# Substitutions in a nanobody against a HEPN domain protein

The target was the pEK499-p136 HEPN domain-containing protein from Gammaproteobacteria, and the binder was a 114-residue nanobody. All structures and binding effects were predicted by computation; none was measured.

Target sequence: MMISNMISNFKEVTSHSCGSFSTTKDLVARNAISDIAIVMSYSLLEGFFHEEYEFYVKNEKRKKPKELSALINTLLHDRQVSLKEWRKRRKVIDLVRVLRNAVVHSNGIIESDFDKEKCEELLGEDVFESSDHYPRLSLSRSLHLVREFKGIADEYAEAVFIRPNNALQRTSR

Starting design: QVQLVETGGGLVQPGGSLRLSCTASGFTFFILAMTWYRQAPGKQRELVAVISVSTGRTNYTDSVRGRFTISRDNTKNMVYLQMNSLKPEDTAVYYCNVLYSGSWGQGTQVTVSS

A model of the two together, with the target as the first chain:
């Protein structure tokens, strides 16, 4: 119920907010959509790739990477799968982890070493900064982030489960 | 949370057919693919068939290719497994799953016995 309502509200707000910003309400909505997009995008990858790692990587002596992007990289290497622009995408995942942590754990405060120029390079010039808080995404960038991260999972699933001519790889558990 | 309900299992003779159904309910925003797994007693759960939500393309493990067909209802989060030319080695509990899920249903028992 809760996540389903959030998704419905996100679609409705992004549909209505494609116009110009003119009020304090519009900025509050933009910031809420940005926070939702950041959390949803990261949580999607986290849920999918942690489950995939548990099903595929069977070597108990091998330490599971703590960072999501490193975990995904391990899977790509082990399964001999390439993703488009993976080096850049990996950096974007790491940046979004920092933003997600600010949204959920740090009351919107980012560690002092935040690199605004790198954030703009990876996420584009549609990144806005409030005076006391981490950067927020434009409405367009928020929607695009969700699609980009889903696209990473889609591309992996297609390469691993759908496209191979060989038999599906069996999973333990 | 996603809830999964499998139905359609049963006892059949070798060479027979069964059609399994699965309903996925709950949170379904990010469904990449729908799958069937099976687990025989004393064995690990294995992926049997997959269908991509975005492309409709399918894949199968070699032991069932040509005999089983996975399909879905594009308007609903439902997936099916048509199982033909069943063999004793197909005896297992069959589970459906969605790739974003982490949840498993109770499964449905398929028993192929001469």
């Amino acid at each position: 119920m809760m996540i389903s309502n959030m998704i419905s509200n996100f679609k409705e707000v992004t549909s209505h907010s494609c116009g110009s910003f003119s009020t304090t309400k519009d900025l509050v909505a933009r910031n809420a959509i940005s926070d939702i997009a950041i959390v949803m995008s990261y949580s999607l990858l986290e849920g999918f790739f942690h489950e995939e790692y548990e099903f595929y990587v069977k070597n108990e002596k091998r330490k599971k990477p703590k960072e999501l992007s490193a975990l995904i990289n391990t899977l790509l290497h082990d399964r001999q799968v390439s993703l488009k622009e993976w080096r850049k995408r990996r950096k974007v995942i790491d940046l979004v982890r920092v933003l997600r942590n600010a949204v959920v754990h740090s009351n919107g405060i980012i560690e002092s070493d935040f690199d605004k120029e790198k954030c703009e390079e990876l996420l584009g010039e549609d990144v806005f900064e409030s005076s006391d808080h981490y950067p927020r995404l434009s409405l367009s960038r928020s929607l695009h982030l969700v699609r980009e991260f889903k696209g990473i999972a889609d591309e992996y699933a297609e390469a691993v489960f759908i496209r191979p001519n060989n038999a599906l790889q069996r999973t333990s558990r | 949370q996603v809830q999964l309900v499998e139905t359609g299992g049963g006892l059949v003779q070798p060479g027979g057919s069964l059609r399994l159904s699965c309903t996925a309910s709950g949170f379904t925003f990010f469904i990449l693919a729908m799958t069937w797994y099976r687990q025989a007693p004393g064995k690990q759960r294995e992926l049997v068939a997959v269908i991509s939500v975005s492309t409709g393309r399918t894949n199968y493990t070699d032991s069932v290719r040509g005999r089983f067909t996975i399909s879905r209802d594009n308007t609903k989060n439902m997936v099916y497994l048509q199982m033909n030319s069943l063999k004793p080695e197909d005896t297992a509990v069959y589970y459906c799953n969605v790739l974003y899920s982490g949840s498993w249903g109770q499964g449905t028992q398929v028993t192929v016995s001469s």

Numbering is sequential along each chain and follows no antibody scheme.

The starting design lay against a largely helical surface. Binder F29, F30 and L32 in CDR1, with L99 and Y100 in CDR3, covered a mostly hydrophobic patch that included target L44, F48, A153 and F161. CDR2 met target E158, F161 and I162, while the framework reached target F55 and the C-terminal tail. This design was the first lead.

## 1. F30T and L32F

In CDR1, F30 rested on target L44, V146 and K150, and L32 on target F48, K150 and A153. The variant was predicted to bind more loosely than the current lead. It gave no reliable pose, so lost packing at 30 could not be told apart from crowding at 32.

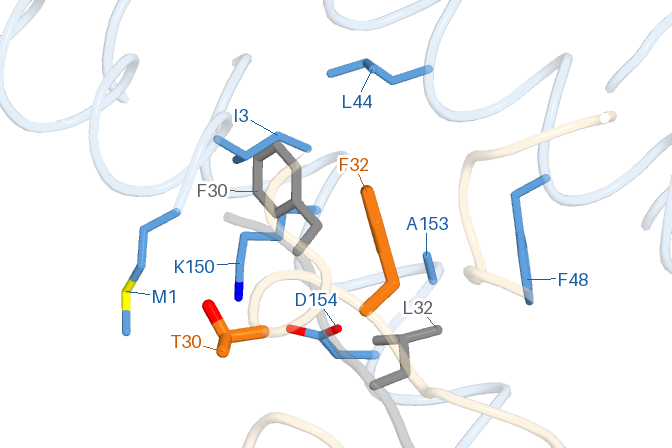
F30T and L32F are shown near target L44, F48 and K150, with old side chains gray, new ones orange and target residues blue. Throughout, dashed lines are the polar contacts of just the one model drawn; the text follows the consensus of the predictions, so the two can differ.

## 2. T55K

T55 in CDR2 only grazed target E158. The computed binding call for T55K was a loss. Lysine might have paired with the glutamate, but no dependable pose emerged and the loss went unexplained.

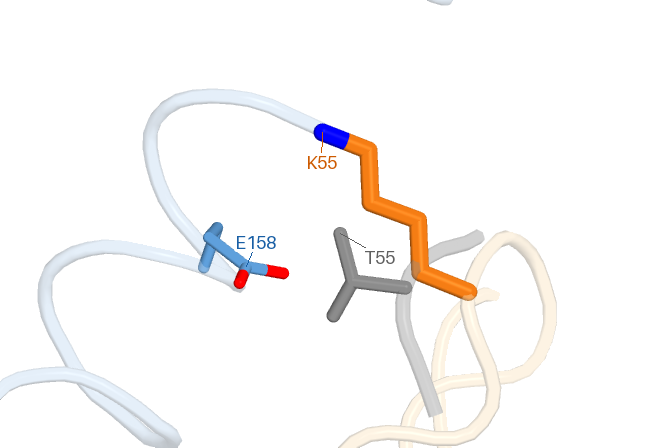
T55K is shown beside target E158.

## 3. F29L and N59L

F29 in CDR1 touched target M40. N59 in CDR2 hydrogen-bonded to the backbone of target F161 and lay against I162 and L168. With both substitutions, the complex was predicted to form less readily. Its geometry was uncertain, and neither leucine could be blamed alone.

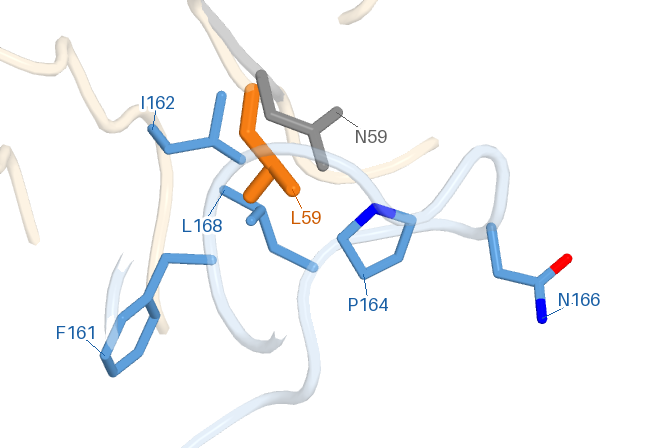
N59L is overlaid on the earlier pose near target F161, I162 and L168.

## 4. L32Y and R57Y

L32 sat against target F48, K150 and A153, while R57 in CDR2 formed a salt bridge with target E158 and touched I162. Following these substitutions, the target was expected to be bound worse than by the current lead. The variant could not be placed reliably; added bulk at 32 and lost charge at 57 were both possible causes.

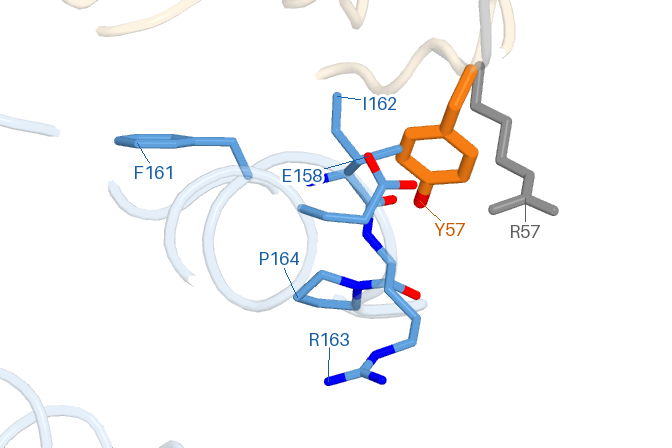
R57Y is overlaid on the earlier pose near target E158, I162 and R163.

## 5. L32Y

This variant changed only L32, the neighbor of target F48, K150 and A153. It was predicted to engage the target less tightly than the current lead. No clear pose resulted, but tyrosine was unfavorable even with R57 intact, perhaps because a rigid ring fitted poorly where leucine had sat.

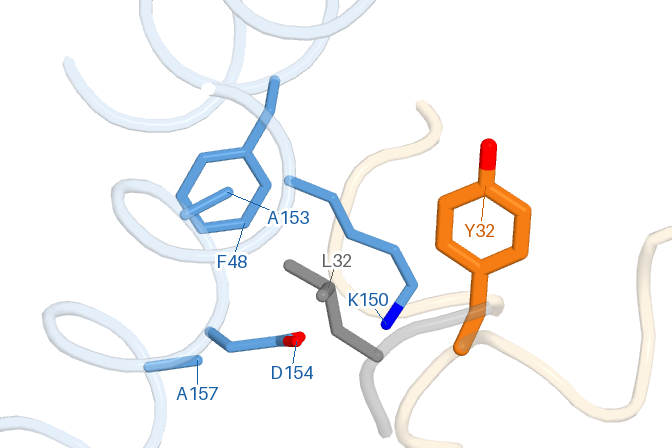
L32Y is overlaid on the earlier pose among target F48, K150 and A153.

## 6. F27L and N59S

F27 in CDR1 had no persistent target contact, whereas N59 met the backbone of target F161 along with I162 and L168. In the prediction, the variant ranked below the current lead. Without a trustworthy pose, altered CDR1 shape and lost contact at 59 both remained possible.

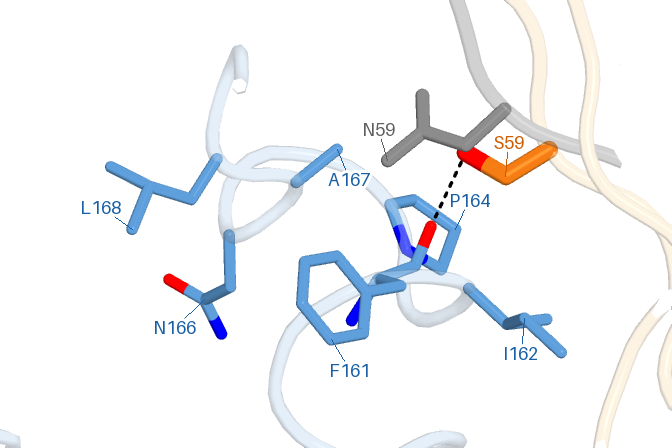
N59S is shown near target F161, I162 and L168.

## 7. L32K and L99M

Both binder leucines touched target F48; L32 also met K150 and A153, and L99 in CDR3 met F161. The variant was modelled as a looser binder than the current lead, and its placement was unresolved. A positive charge in a hydrophobic site beside target K150 may have been costly, although L99M could have contributed.

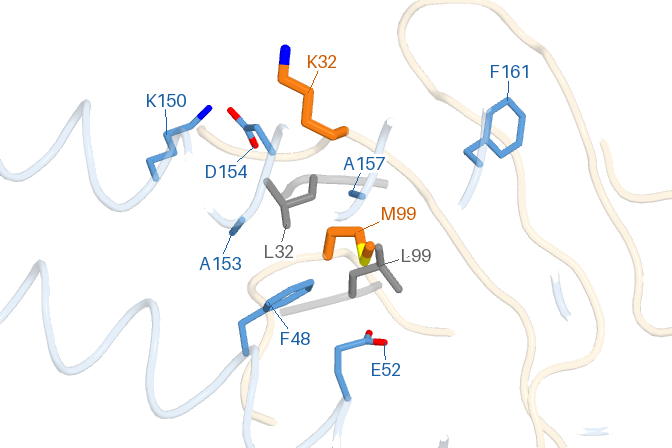
L32K and L99M are shown with target F48, K150 and F161.

## 8. R57Q and Y100T

R57 paired with target E158 and touched I162, while Y100 in CDR3 leaned on target L44 and F48. The predicted effect on binding was a loss. No convincing pose was found. Removing either the charge or the ring might have mattered, and the starting design remained the current lead.

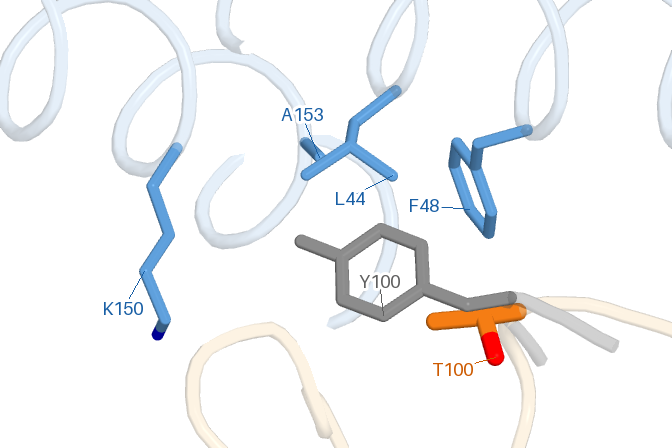
Y100T is shown near target L44 and F48.

## 9. A33L

A33 in CDR1 made no consistent contact with the target. Upon A33L, the complex was predicted to form far more readily, and the variant became the current lead.

L33 packed against target A157 and F161, probably filling hydrophobic space that alanine's methyl group could not reach. Framework Y37 and R45 gained contact with target S172, including a hydrogen bond between the R45 and S172 backbones. Binder L47 lost target F161, and binder N59 lost target I162.

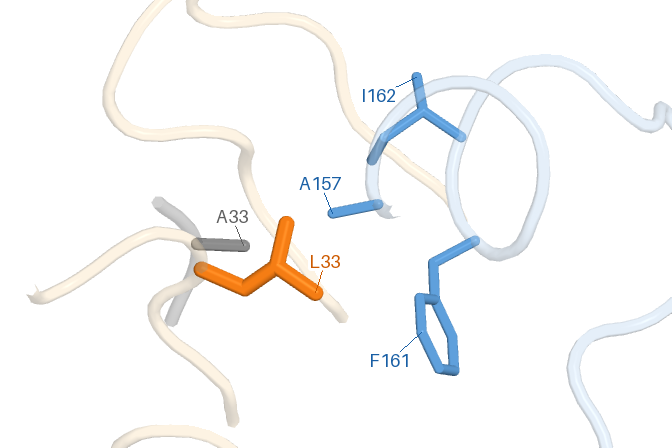
A33L is shown with target A157, F161 and I162.

## 10. S54N and S101N

S54 in CDR2 brushed target D154, and S101 in CDR3 brushed target E51. After these substitutions, the target was expected to be bound about as well as by the current lead, which was retained.

N54 hydrogen-bonded to target D154, N101 had no lasting contact, and binder L99 picked up target F48. The new hydrogen bond may have done little more than replace bonds to water.

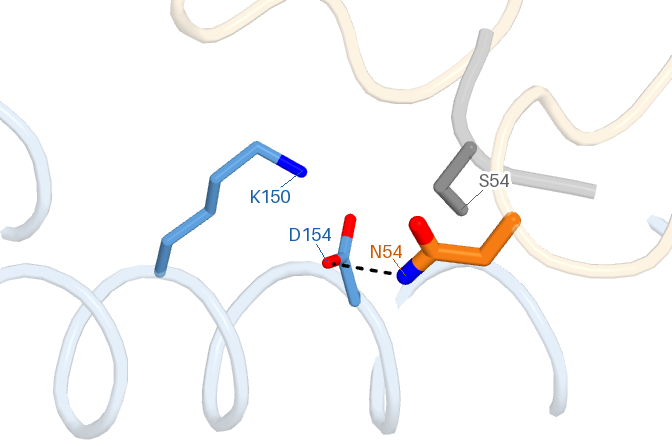
S54N is shown beside target K150 and D154.

## 11. F30Q and N59D

In the current lead, F30 lay on target M40 and L44, and N59 hydrogen-bonded to the backbone of target F161. The variant was predicted to engage the target far less tightly, and it yielded no credible pose. Glutamine may have suited the hydrophobic patch poorly, and aspartate added negative charge on the side facing target E158, but their effects were not separated.

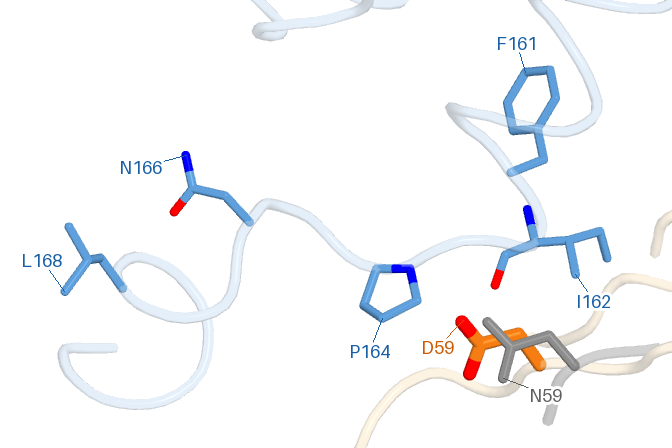
N59D is shown near target F161, I162 and P164.

## 12. F30I

Here F30, in contact with target M40 and L44, was replaced alone. The variant ranked below the current lead in predicted binding. I30 still reached target L44 and also met I3 and K150. Hydrophobicity alone therefore seemed insufficient, suggesting that the broad aromatic ring fitted this surface better.

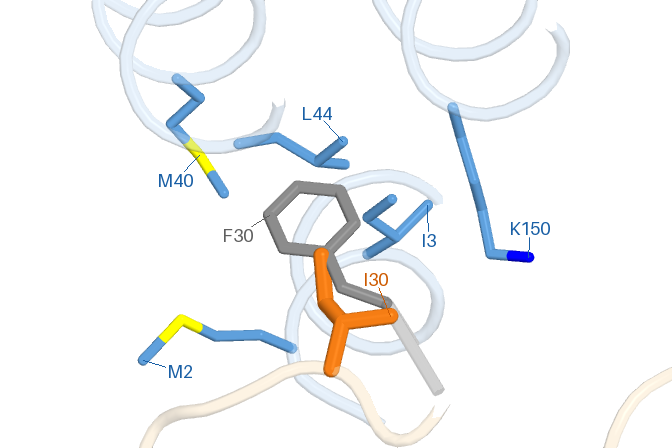
F30I is shown among target I3, M40, L44 and K150.

## 13. L99R and Y100G

L99 touched target F161 and R170. Y100 lay against target F48, E51 and E52 and hydrogen-bonded to E52 and R170. Computed binding was about on par with the current lead, and the substitutions were not kept.

The pose shifted. R99 formed a salt bridge with target E52 and touched F55, while the G100 backbone hydrogen-bonded to target E51. Binder F30 lost target M40, and target S172 lost its packing with binder Y37 and its hydrogen bond with R45. The new polar contacts plausibly offset what was given up.

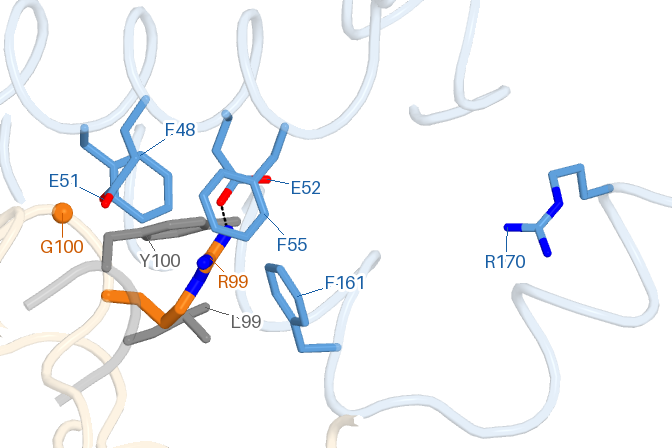
L99R and Y100G are shown with target F48, E51, E52 and F55.

## 14. N59K and S101N

N59 held its hydrogen bond to the backbone of target F161, and S101 scarcely reached target E51. The computed binding call was a gain, and both substitutions entered the current lead.

K59 traded the hydrogen bond for packing against target I162, while N101 found no stable partner. Binder F27 gained target L44, binder F30 left target M40 and gained F48 and A153, and binder R45 released target S172. Lysine's long, positively charged side chain seemed the likelier contributor, since S101N had also appeared in a neutral variant, but N59K was never tested alone.

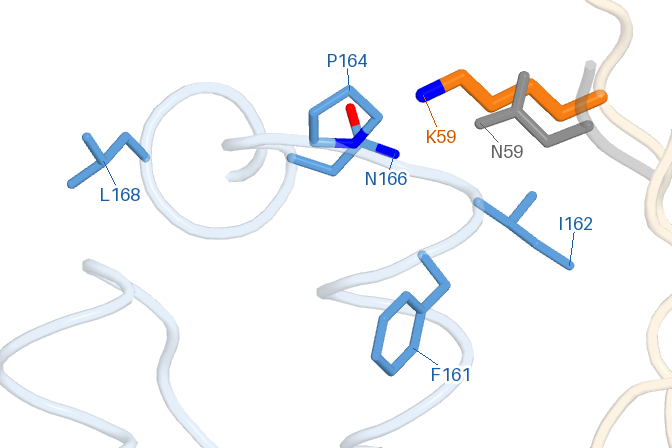
N59K is shown near target F161, I162 and P164.

## 15. S52A and S54R

Both CDR2 serines made only glancing contacts, S52 with target E158 and I162, and S54 with target D154 and E158. With these substitutions, the complex was predicted to form more readily, and the variant became the current lead.

A52 packed against target E158. R54 lay along target D154 and formed a salt bridge with E158, and the backbone of binder I31 gained a hydrogen bond to target K150. Charge pairing and closer packing could each have helped on this acidic stretch of helix.

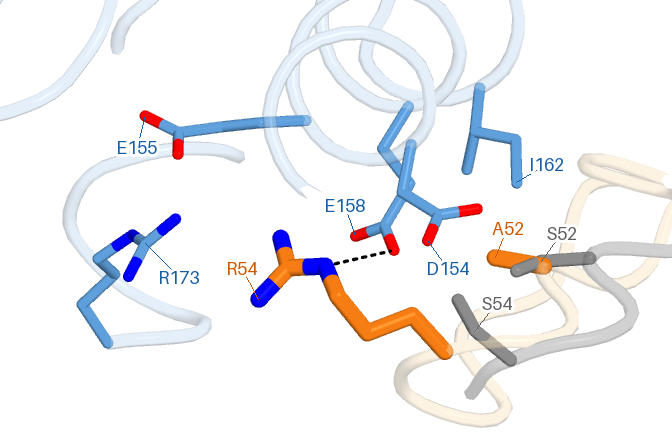
S52A and S54R are shown with target D154, E158 and I162.

## The final design

The best design carried A33L, S52A, S54R, N59K and S101N, and was predicted to bind far better than the start, with a confidently modelled interface.

Final sequence: QVQLVETGGGLVQPGGSLRLSCTASGFTFFILLMTWYRQAPGKQRELVAVIAVRTGRTKYTDSVRGRFTISRDNTKNMVYLQMNSLKPEDTAVYYCNVLYNGSWGQGTQVTVSS

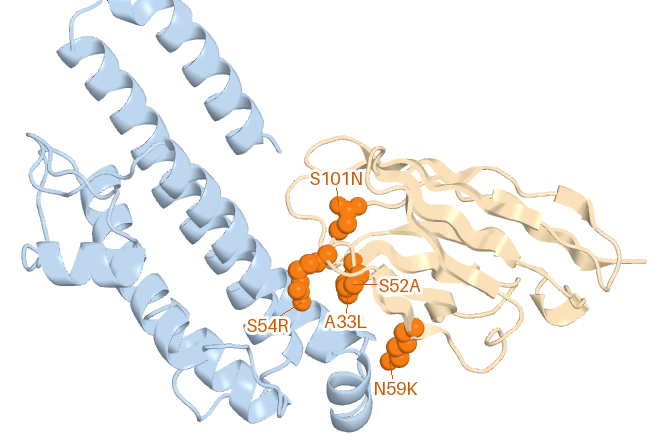
The final complex is shown with the target pale blue, the binder pale orange and the side chains that differ from the start as orange spheres.

## What the target wants from a binder

The predictions favored a hydrophobic CDR1 spread across target L44, F48, A153, A157 and F161. Leucine at binder position 33 gave the clearest gain. Phenylalanine was preferred to isoleucine at 30, and leucine to tyrosine at 32. Binder F27 and F29 extended this surface, and L99 and Y100 covered target F48 from CDR3, although an arginine and glycine pair there did about as well in a shifted pose.

In CDR2, the predictions favored a small alanine at 52 with arginine at 54, facing target D154 and E158, and lysine at 59 against target I162. All of these came from paired substitutions. Positive charge was not favored everywhere, since lysine at 55 lowered predicted binding. The predictions also argued against aromatic bulk at 32 and, on paired evidence only, against lysine at 32, polar residues at 30, replacing R57, and leucine, serine or aspartate at 59.